Engineer: The target is a DUF7716 domain-containing protein from Eubacteriales: MELRKATTLREIFGYIRELYLTSGETAVYLDNGWCVYSADESLGLDSVCYADVYPDIDDDDNEIPSPFVTEHGLCLYATDENIQDTITGCLHQKSNASEEEMLQALEYYIENDTFMVLNP

The starting nanobody, numbered sequentially along its chain, is: QVQLQESGGGLVQPGGSLRLSCTASESISSRAIMGWYRQISGKERELVARISGNGINTDYSDSVKGRFTITRDNTKNTVYLQMNSLKRGDTAVYYCNAWSTGRGRVLDIWGQGTQVTVSS

Structure prediction before any mutation:
Amino acid sequence: MELRKATTLREIFGYIRELYLTSGETAVYLDNGWCVYSADESLGLDSVCYADVYPDIDDDDNEIPSPFVTEHGLCLYATDENIQDTITGCLHQKSNASEEEMLQALEYYIENDTFMVLNP
Amino acid sequence: QVQLQESGGGLVQPGGSLRLSCTASESISSRAIMGWYRQISGKERELVARISGNGINTDYSDSVKGRFTITRDNTKNTVYLQMNSLKRGDTAVYYCNAWSTGRGRVLDIWGQGTQVTVSS
Repeated sequence: MELRKATTLREIFGYIRELYLTSGETAVYLDNGWCVYSADESLGLDSVCYADVYPDIDDDDNEIPSPFVTEHGLCLYATDENIQDTITGCLHQKSNASEEEMLQALEYYIENDTFMVLNP
Repeated sequence: QVQLQESGGGLVQPGGSLRLSCTASESISSRAIMGWYRQISGKERELVARISGNGINTDYSDSVKGRFTITRDNTKNTVYLQMNSLKRGDTAVYYCNAWSTGRGRVLDIWGQGTQVTVSS
């Protein structure tokens, strides 16, 4: 995962799909330590977003964002595990799952803490 | 190791009803997708119904929509398939499946199957 580079969810989903298909599920989870950030609280597939490190946590359980996230006024959208679980879940159910289905499944996963059932 | 046990199969007349049950030998993650598949003699195993971990999101094959209902009771580690308006074409071995994924862990387990025969 390239950090602090302007990207989209479509590109991130495509990156994870390719990694899954060429190297398997274990390889997907080995590329970790990142979250997706955006200036907006909601994202479409082609909205601008960034990968960067997890925020630090202080002694009062306050999140301390990276300098890049703070400087660019970004908010955390999703963790690496949110995306990794979602994409692997979609591809297990439907090997040709679309990016639109992946976004719907990601939002479902974040809201419900469970996998969205896809239609074949 | 978790095991799935199907029950409730048998012989029924066309237009009749059966309720299948599938019980896990241990607690399964409430995030796991559970489902019913069937194998009609001489055909590949096919999806019948799937249900999300929280019991709300479902998917049915077109051949059973409106006739079959999948439900789930996580307190009993059990998934059910209510089969109404049975047709001779529903004759098959019915298999239960439980599936989940996560960092360092994949769950994909199948039951041994239960025979459903629709005959006059």

Analyst: All structures and binding effects here are computed, not measured, and may be mistaken.

Engineer: What do p.Ile33Arg in CDR1 and p.Gly102Ser in CDR3 do together?

Analyst: The mutant ranks lower. Neither it nor the parent has a reliable binding pose, so contacts cannot explain why.

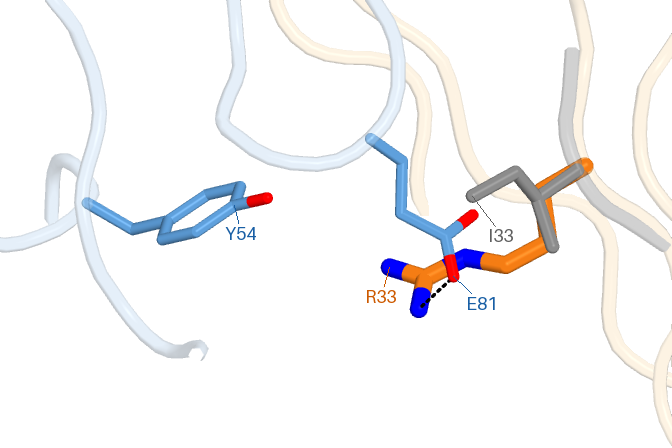
The p.Ile33Arg site near target Tyr54 and Glu81, with the parent overlaid on the mutant's pose (old side chain gray, new orange, target blue). In every panel, a dashed line is a polar contact in that particular model; the text goes by what most predictions agree on, which may be fewer bonds.

Engineer: And p.Gly102Ala alone?

Analyst: It is predicted to be neutral. The added methyl group leaves the pose uncertain, and the parent stays.

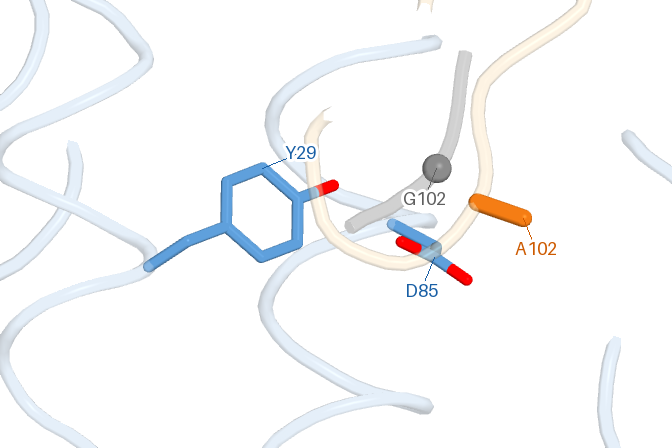
The p.Gly102Ala site with target Tyr29 and Asp85.

Engineer: What about p.Ser52Thr in CDR2?

Analyst: The predicted effect is negative. Threonine keeps the hydroxyl and adds a branch, but there is no dependable pose to interpret.

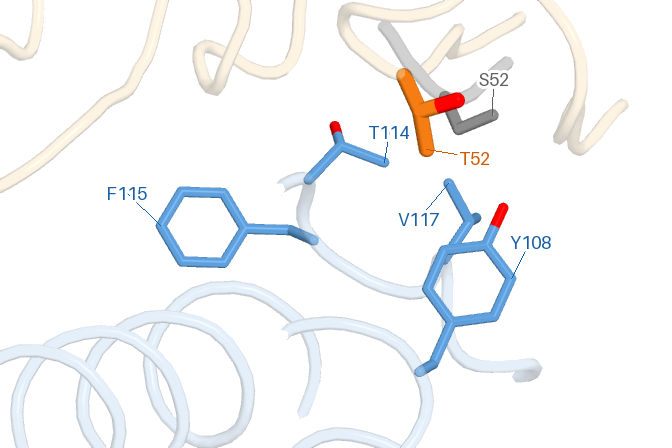
The p.Ser52Thr site with target Tyr108, Thr114, Phe115 and Val117.

Engineer: Suppose p.Arg31Leu in CDR1 joins p.Arg50Met in CDR2.

Analyst: That is predicted to be deleterious. Two positive charges give way to hydrophobic side chains, and the placement remains unresolved.

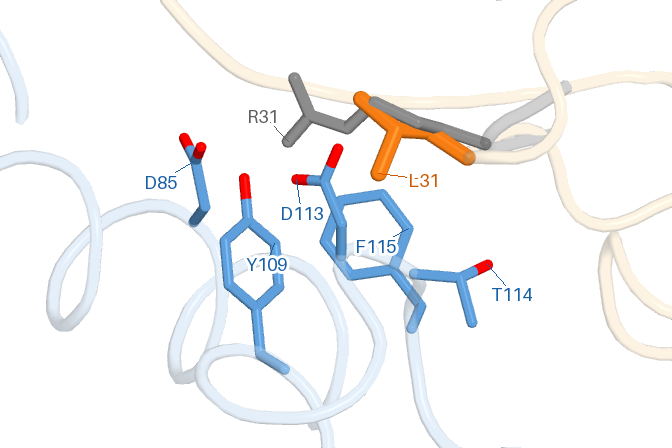
The p.Arg31Leu site with target Asp85, Tyr109, Asp113, Thr114 and Phe115.

Engineer: How does p.Arg103Gly in CDR3 fare?

Analyst: It ranks higher and becomes the parent. A credible pose emerges, with Gly103 grazing target Tyr29, Glu81 and Asp85. Since it makes so little contact, removing bulk or freeing the backbone may be what lets the loop settle.

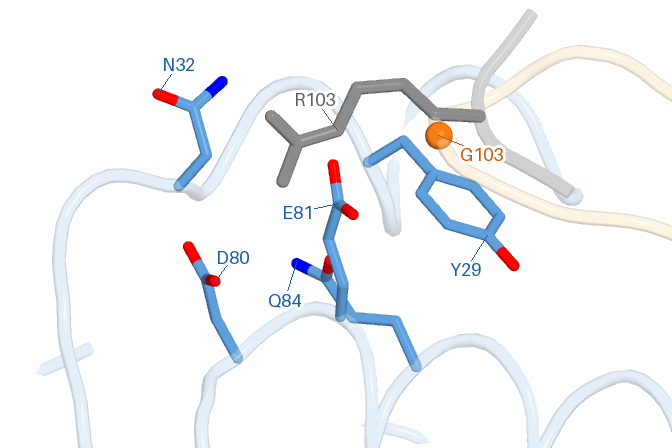
The p.Arg103Gly site with target Tyr29, Asn32, Asp80, Glu81 and Gln84.

Engineer: Now take p.Arg31His, p.Ile56Gly in CDR2, and p.Gly102Arg.

Analyst: These are expected to enhance affinity greatly, and all carry forward. His31 gives up arginine's salt bridge to target Asp85, but still packs against Tyr109, adds Phe115, and hydrogen-bonds to the Asp113 backbone. Arg102 forms a salt bridge with target Asp113, where glycine only brushed Tyr29 and Asp85. Position 56 makes little contact either way.

CDR2 also engages: binder Arg50 rests on target Val117, while Ser52 and Asn54 hydrogen-bond to target Tyr108 and Asn112, respectively. Binder Trp99 loses its bond to target His92, and binder Val106 leaves target Glu25. No single substitution can take the credit.

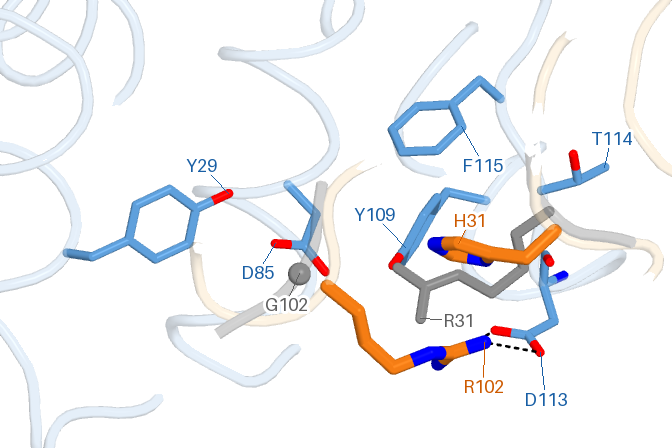
The p.Arg31His and p.Gly102Arg sites with target Tyr29, Asp85, Tyr109, Asp113, Thr114 and Phe115.

Engineer: What follows from p.Arg50Thr and p.Asp59Glu in CDR2, plus p.Gly103Ala?

Analyst: They are predicted to be highly damaging, and the pose becomes unreliable. In the parent, Arg50 lies against target Gln93 and Val117, Asp59 meets target Asn119, and the Gly103 backbone hydrogen-bonds to target Asp85. Shortening the first, lengthening the second or restricting the third could each be responsible.

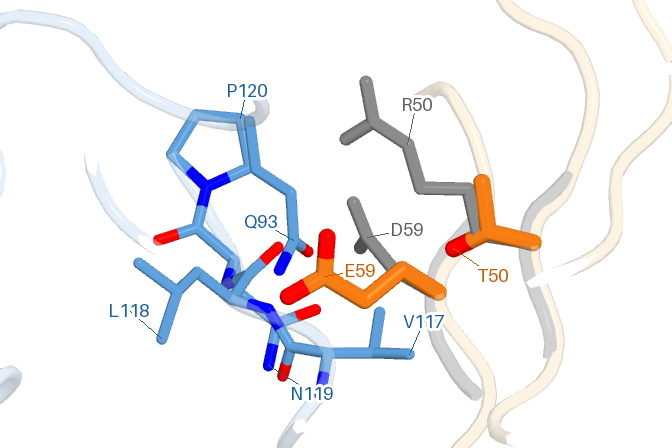
The p.Asp59Glu and p.Arg50Thr sites, overlaid on the parent's pose, with target Gln93, Val117, Leu118, Asn119 and Pro120.

Engineer: And p.Ile33Leu?

Analyst: It ranks far lower. Ile33 packs against target Gln93 and Phe115, whereas leucine finds no lasting contact. The pose shifts, breaking hydrogen bonds from binder Ser52 to target Tyr108 and binder Thr101 to target Glu25. In this parent, the position of a branch apparently matters.

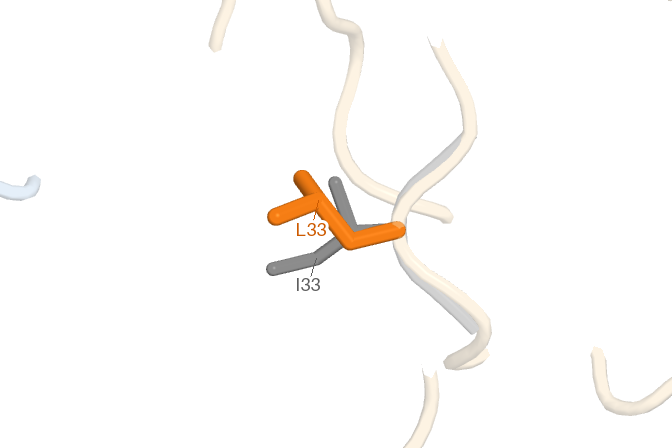
The p.Ile33Leu site, with the parent overlaid on the mutant's pose and no target residue close enough to draw.

Engineer: What does p.Arg102Met do?

Analyst: It is expected to reduce affinity. Methionine is long but uncharged, so the salt bridge to target Asp113 gives way to a glancing contact with Asp85. Binder Trp99 regains its bond to target His92, yet the charge pair seems to be worth more.

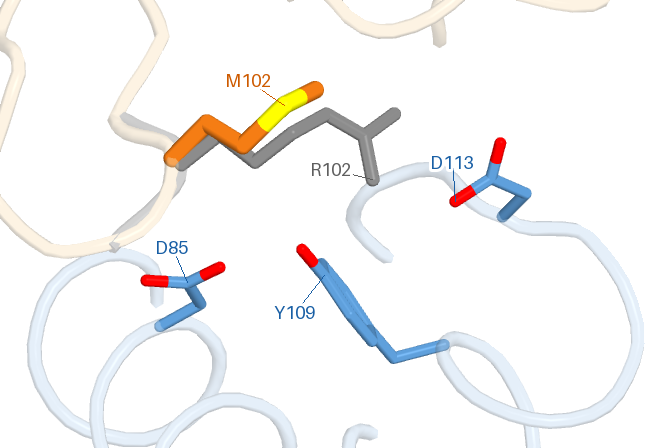
The p.Arg102Met site with target Asp85, Tyr109 and Asp113.

Engineer: Consider p.Ser30Tyr and p.His31Ser in CDR1, with p.Gly104Leu in CDR3.

Analyst: The predicted effect is strongly negative, with no trustworthy pose left. The parent's Ser30 and His31 both make backbone hydrogen bonds to target Thr114, and Gly104 skims target Glu25, Tyr29 and Asp85. Serine probably cannot replace histidine's ring against target Tyr109 and Phe115, and the two bulky newcomers may crowd the interface, but these effects are inseparable.

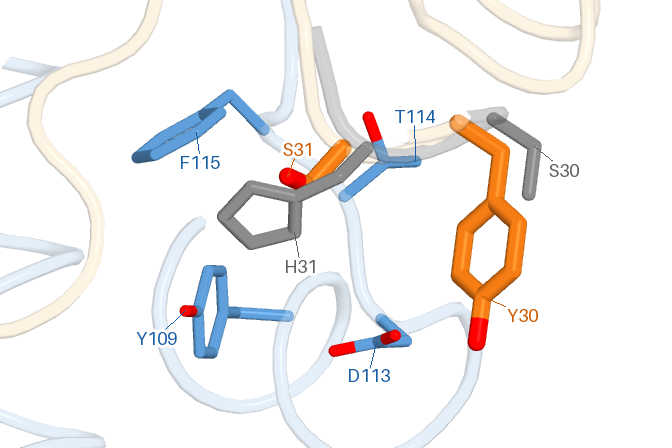
The p.Ser30Tyr and p.His31Ser sites, overlaid on the parent's pose, with target Tyr109, Asp113, Thr114 and Phe115.

Engineer: How about p.Trp99Gly in CDR3?

Analyst: It is predicted to be severely deleterious. Tryptophan's broad ring covers target Thr88, Gly89, His92 and Phe115. Glycine offers none of that surface and no convincing pose remains, suggesting that Trp99 is an anchor.

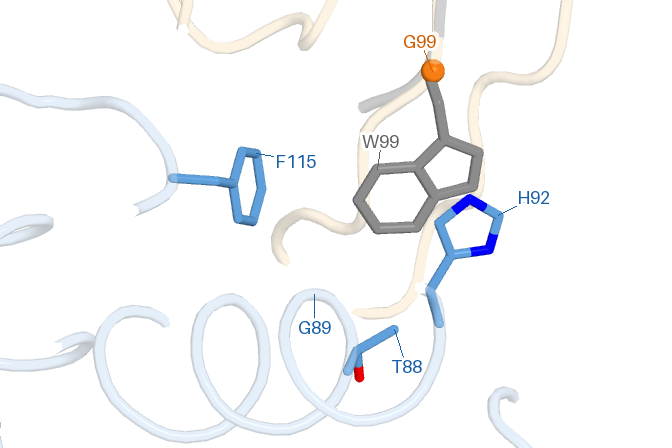
The p.Trp99Gly site, overlaid on the parent's pose, with target Thr88, Gly89, His92 and Phe115.

Engineer: What if p.Ile33Leu is paired with p.Thr101Ile in CDR3?

Analyst: The pair is predicted to be beneficial, and both enter the parent. Ile101 forfeits threonine's hydrogen bond to target Glu25, but keeps the packing against Asp85, Thr88 and Phe115 and adds Tyr29. Leu33 now meets target Gln93 and Phe115 as isoleucine did, and binder Trp99 bonds to target His92. Since Leu33 alone ranks far lower, Ile101's extra nonpolar contact plausibly holds a pose that accommodates it.

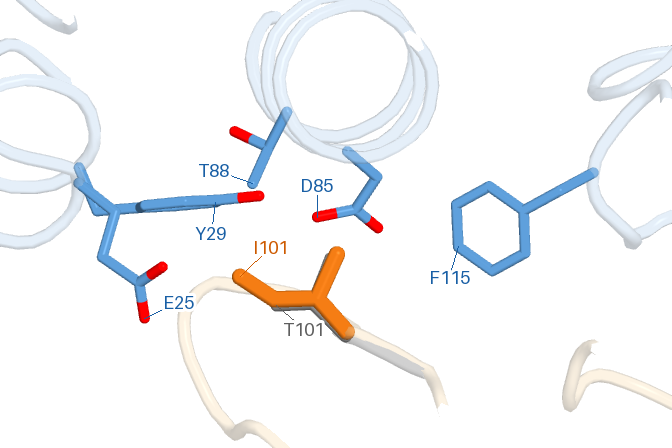
The p.Thr101Ile site with target Glu25, Tyr29, Asp85, Thr88 and Phe115.

Engineer: And p.Ser52Asn?

Analyst: It is predicted to be tolerated, with no clear gain, so Ser52 stays. Both side chains hydrogen-bond to target Tyr108. Asparagine trades packing on that ring for contact with target Thr114 and Val117 and a bond to the Phe115 backbone, apparently an even exchange.

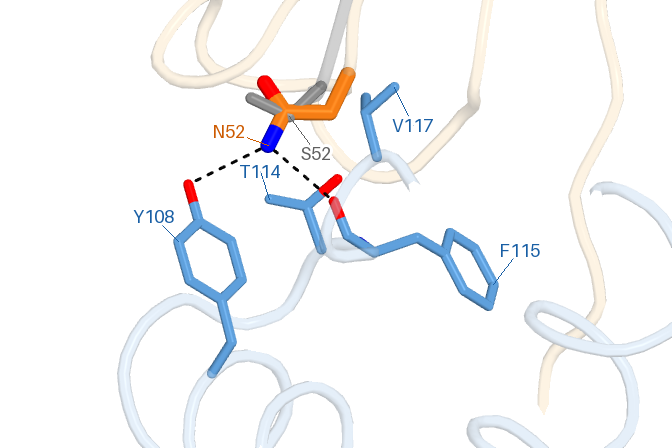
The p.Ser52Asn site with target Tyr108, Thr114, Phe115 and Val117.

Engineer: What happens with p.Arg50Ala and p.Gly53Met in CDR2?

Analyst: The mutant ranks much lower. Alanine loses arginine's reach to target Gln93 and scarcely meets Val117. Met53 makes no stable contact, where glycine's backbone bonded to target Thr114. Binder Asn54 also loses its bond to target Tyr108, though Asp59 gains one to target Asn119. Either lost packing or a disturbed turn could explain the drop.

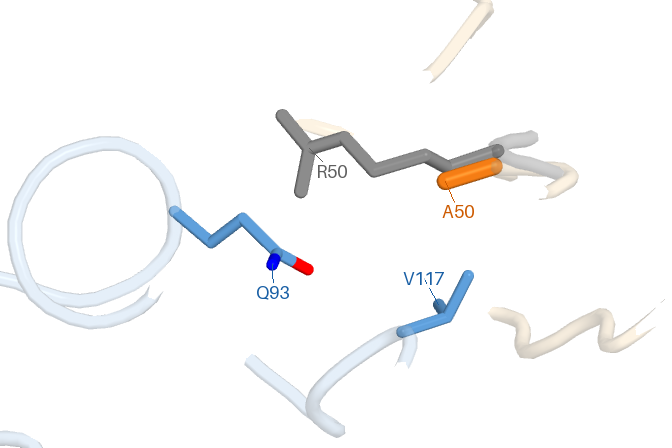
The p.Arg50Ala site with target Gln93 and Val117.

Engineer: What about p.Ile101Pro?

Analyst: It is expected to reduce affinity sharply. Proline still contacts target Asp85, Thr88 and Phe115 but misses Tyr29, and binder His31 loses a hydrogen bond to target Tyr109. Threonine also lacks the Tyr29 contact, though proline's rigid backbone may additionally distort the loop.

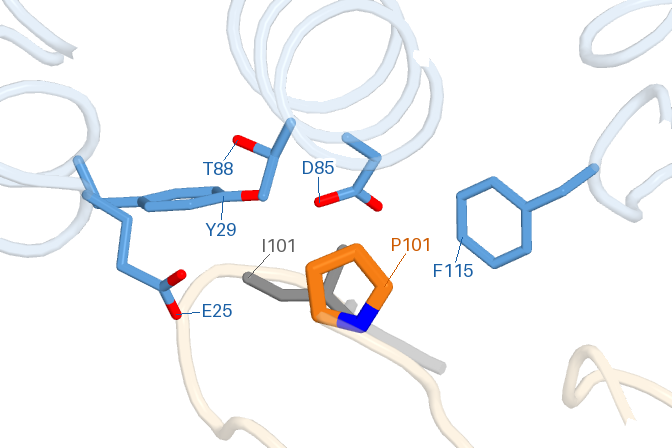
The p.Ile101Pro site with target Glu25, Tyr29, Asp85, Thr88 and Phe115.

Engineer: And p.Leu33Tyr, p.Gly56Leu and p.Ile101Arg together?

Analyst: They are predicted to be very damaging. Tyr33 retains target Gln93 and Phe115 and adds a hydrogen bond to His92, while Leu56, like glycine, only grazes target Tyr108. Arg101 keeps target Tyr29 and forms a salt bridge with Glu25, but abandons Asp85, Thr88 and Phe115. Binder Ser30 gains a backbone bond to target Thr114 as Asn54 stops packing there. The new polar contacts may not repay the lost packing, though no one substitution can be blamed.

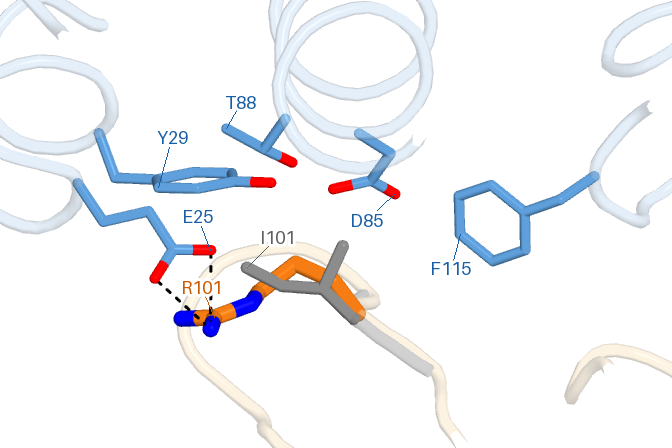
The p.Ile101Arg site with target Glu25, Tyr29, Asp85, Thr88 and Phe115.

Engineer: Which design ranks highest overall?

Analyst: The one carrying p.Arg31His, p.Ile33Leu, p.Ile56Gly, p.Thr101Ile, p.Gly102Arg and p.Arg103Gly. It ranks far above the start and has a confidently modelled interface: QVQLQESGGGLVQPGGSLRLSCTASESISSHALMGWYRQISGKERELVARISGNGGNTDYSDSVKGRFTITRDNTKNTVYLQMNSLKRGDTAVYYCNAWSIRGGRVLDIWGQGTQVTVSS

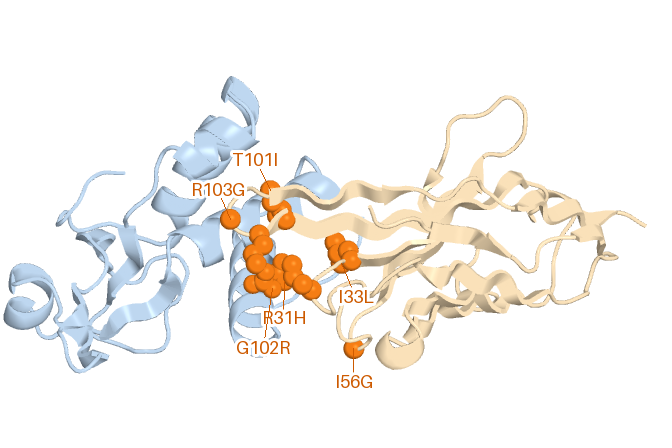
The final complex, with the target pale blue, the binder pale orange and side chains differing from the start as orange spheres.

Engineer: What does this target want from a binder?

Analyst: The predictions favor surrounding target Phe115 with rings and hydrophobic side chains from binder His31, Leu33, Trp99 and Ile101. Position 99 calls for a large aromatic against the target helix bearing Thr88 and His92, and 101 for a nonpolar side chain reaching target Tyr29. They also favor a positive charge at 102 for target Asp113, and glycine at 103 beside target Asp85.

In CDR2, the preferred design keeps a long Arg50 against target Gln93 and Val117, serine or asparagine at 52 bonding to target Tyr108, and Gly53 beside target Thr114, although 50 and 53 are only varied alongside other positions. Binder Asn54, Asn57 and Asp59 extend the contact along target Tyr108, Val117 and Asn119.

The predictions argue against stripping Trp99, neutralizing Arg102, placing proline at 101, or using Leu33 while 101 is still threonine. More tentatively, they discourage enlarging the interface glycines at 53, 103 and 104, or trading packing around target Phe115 for extra polar bonds.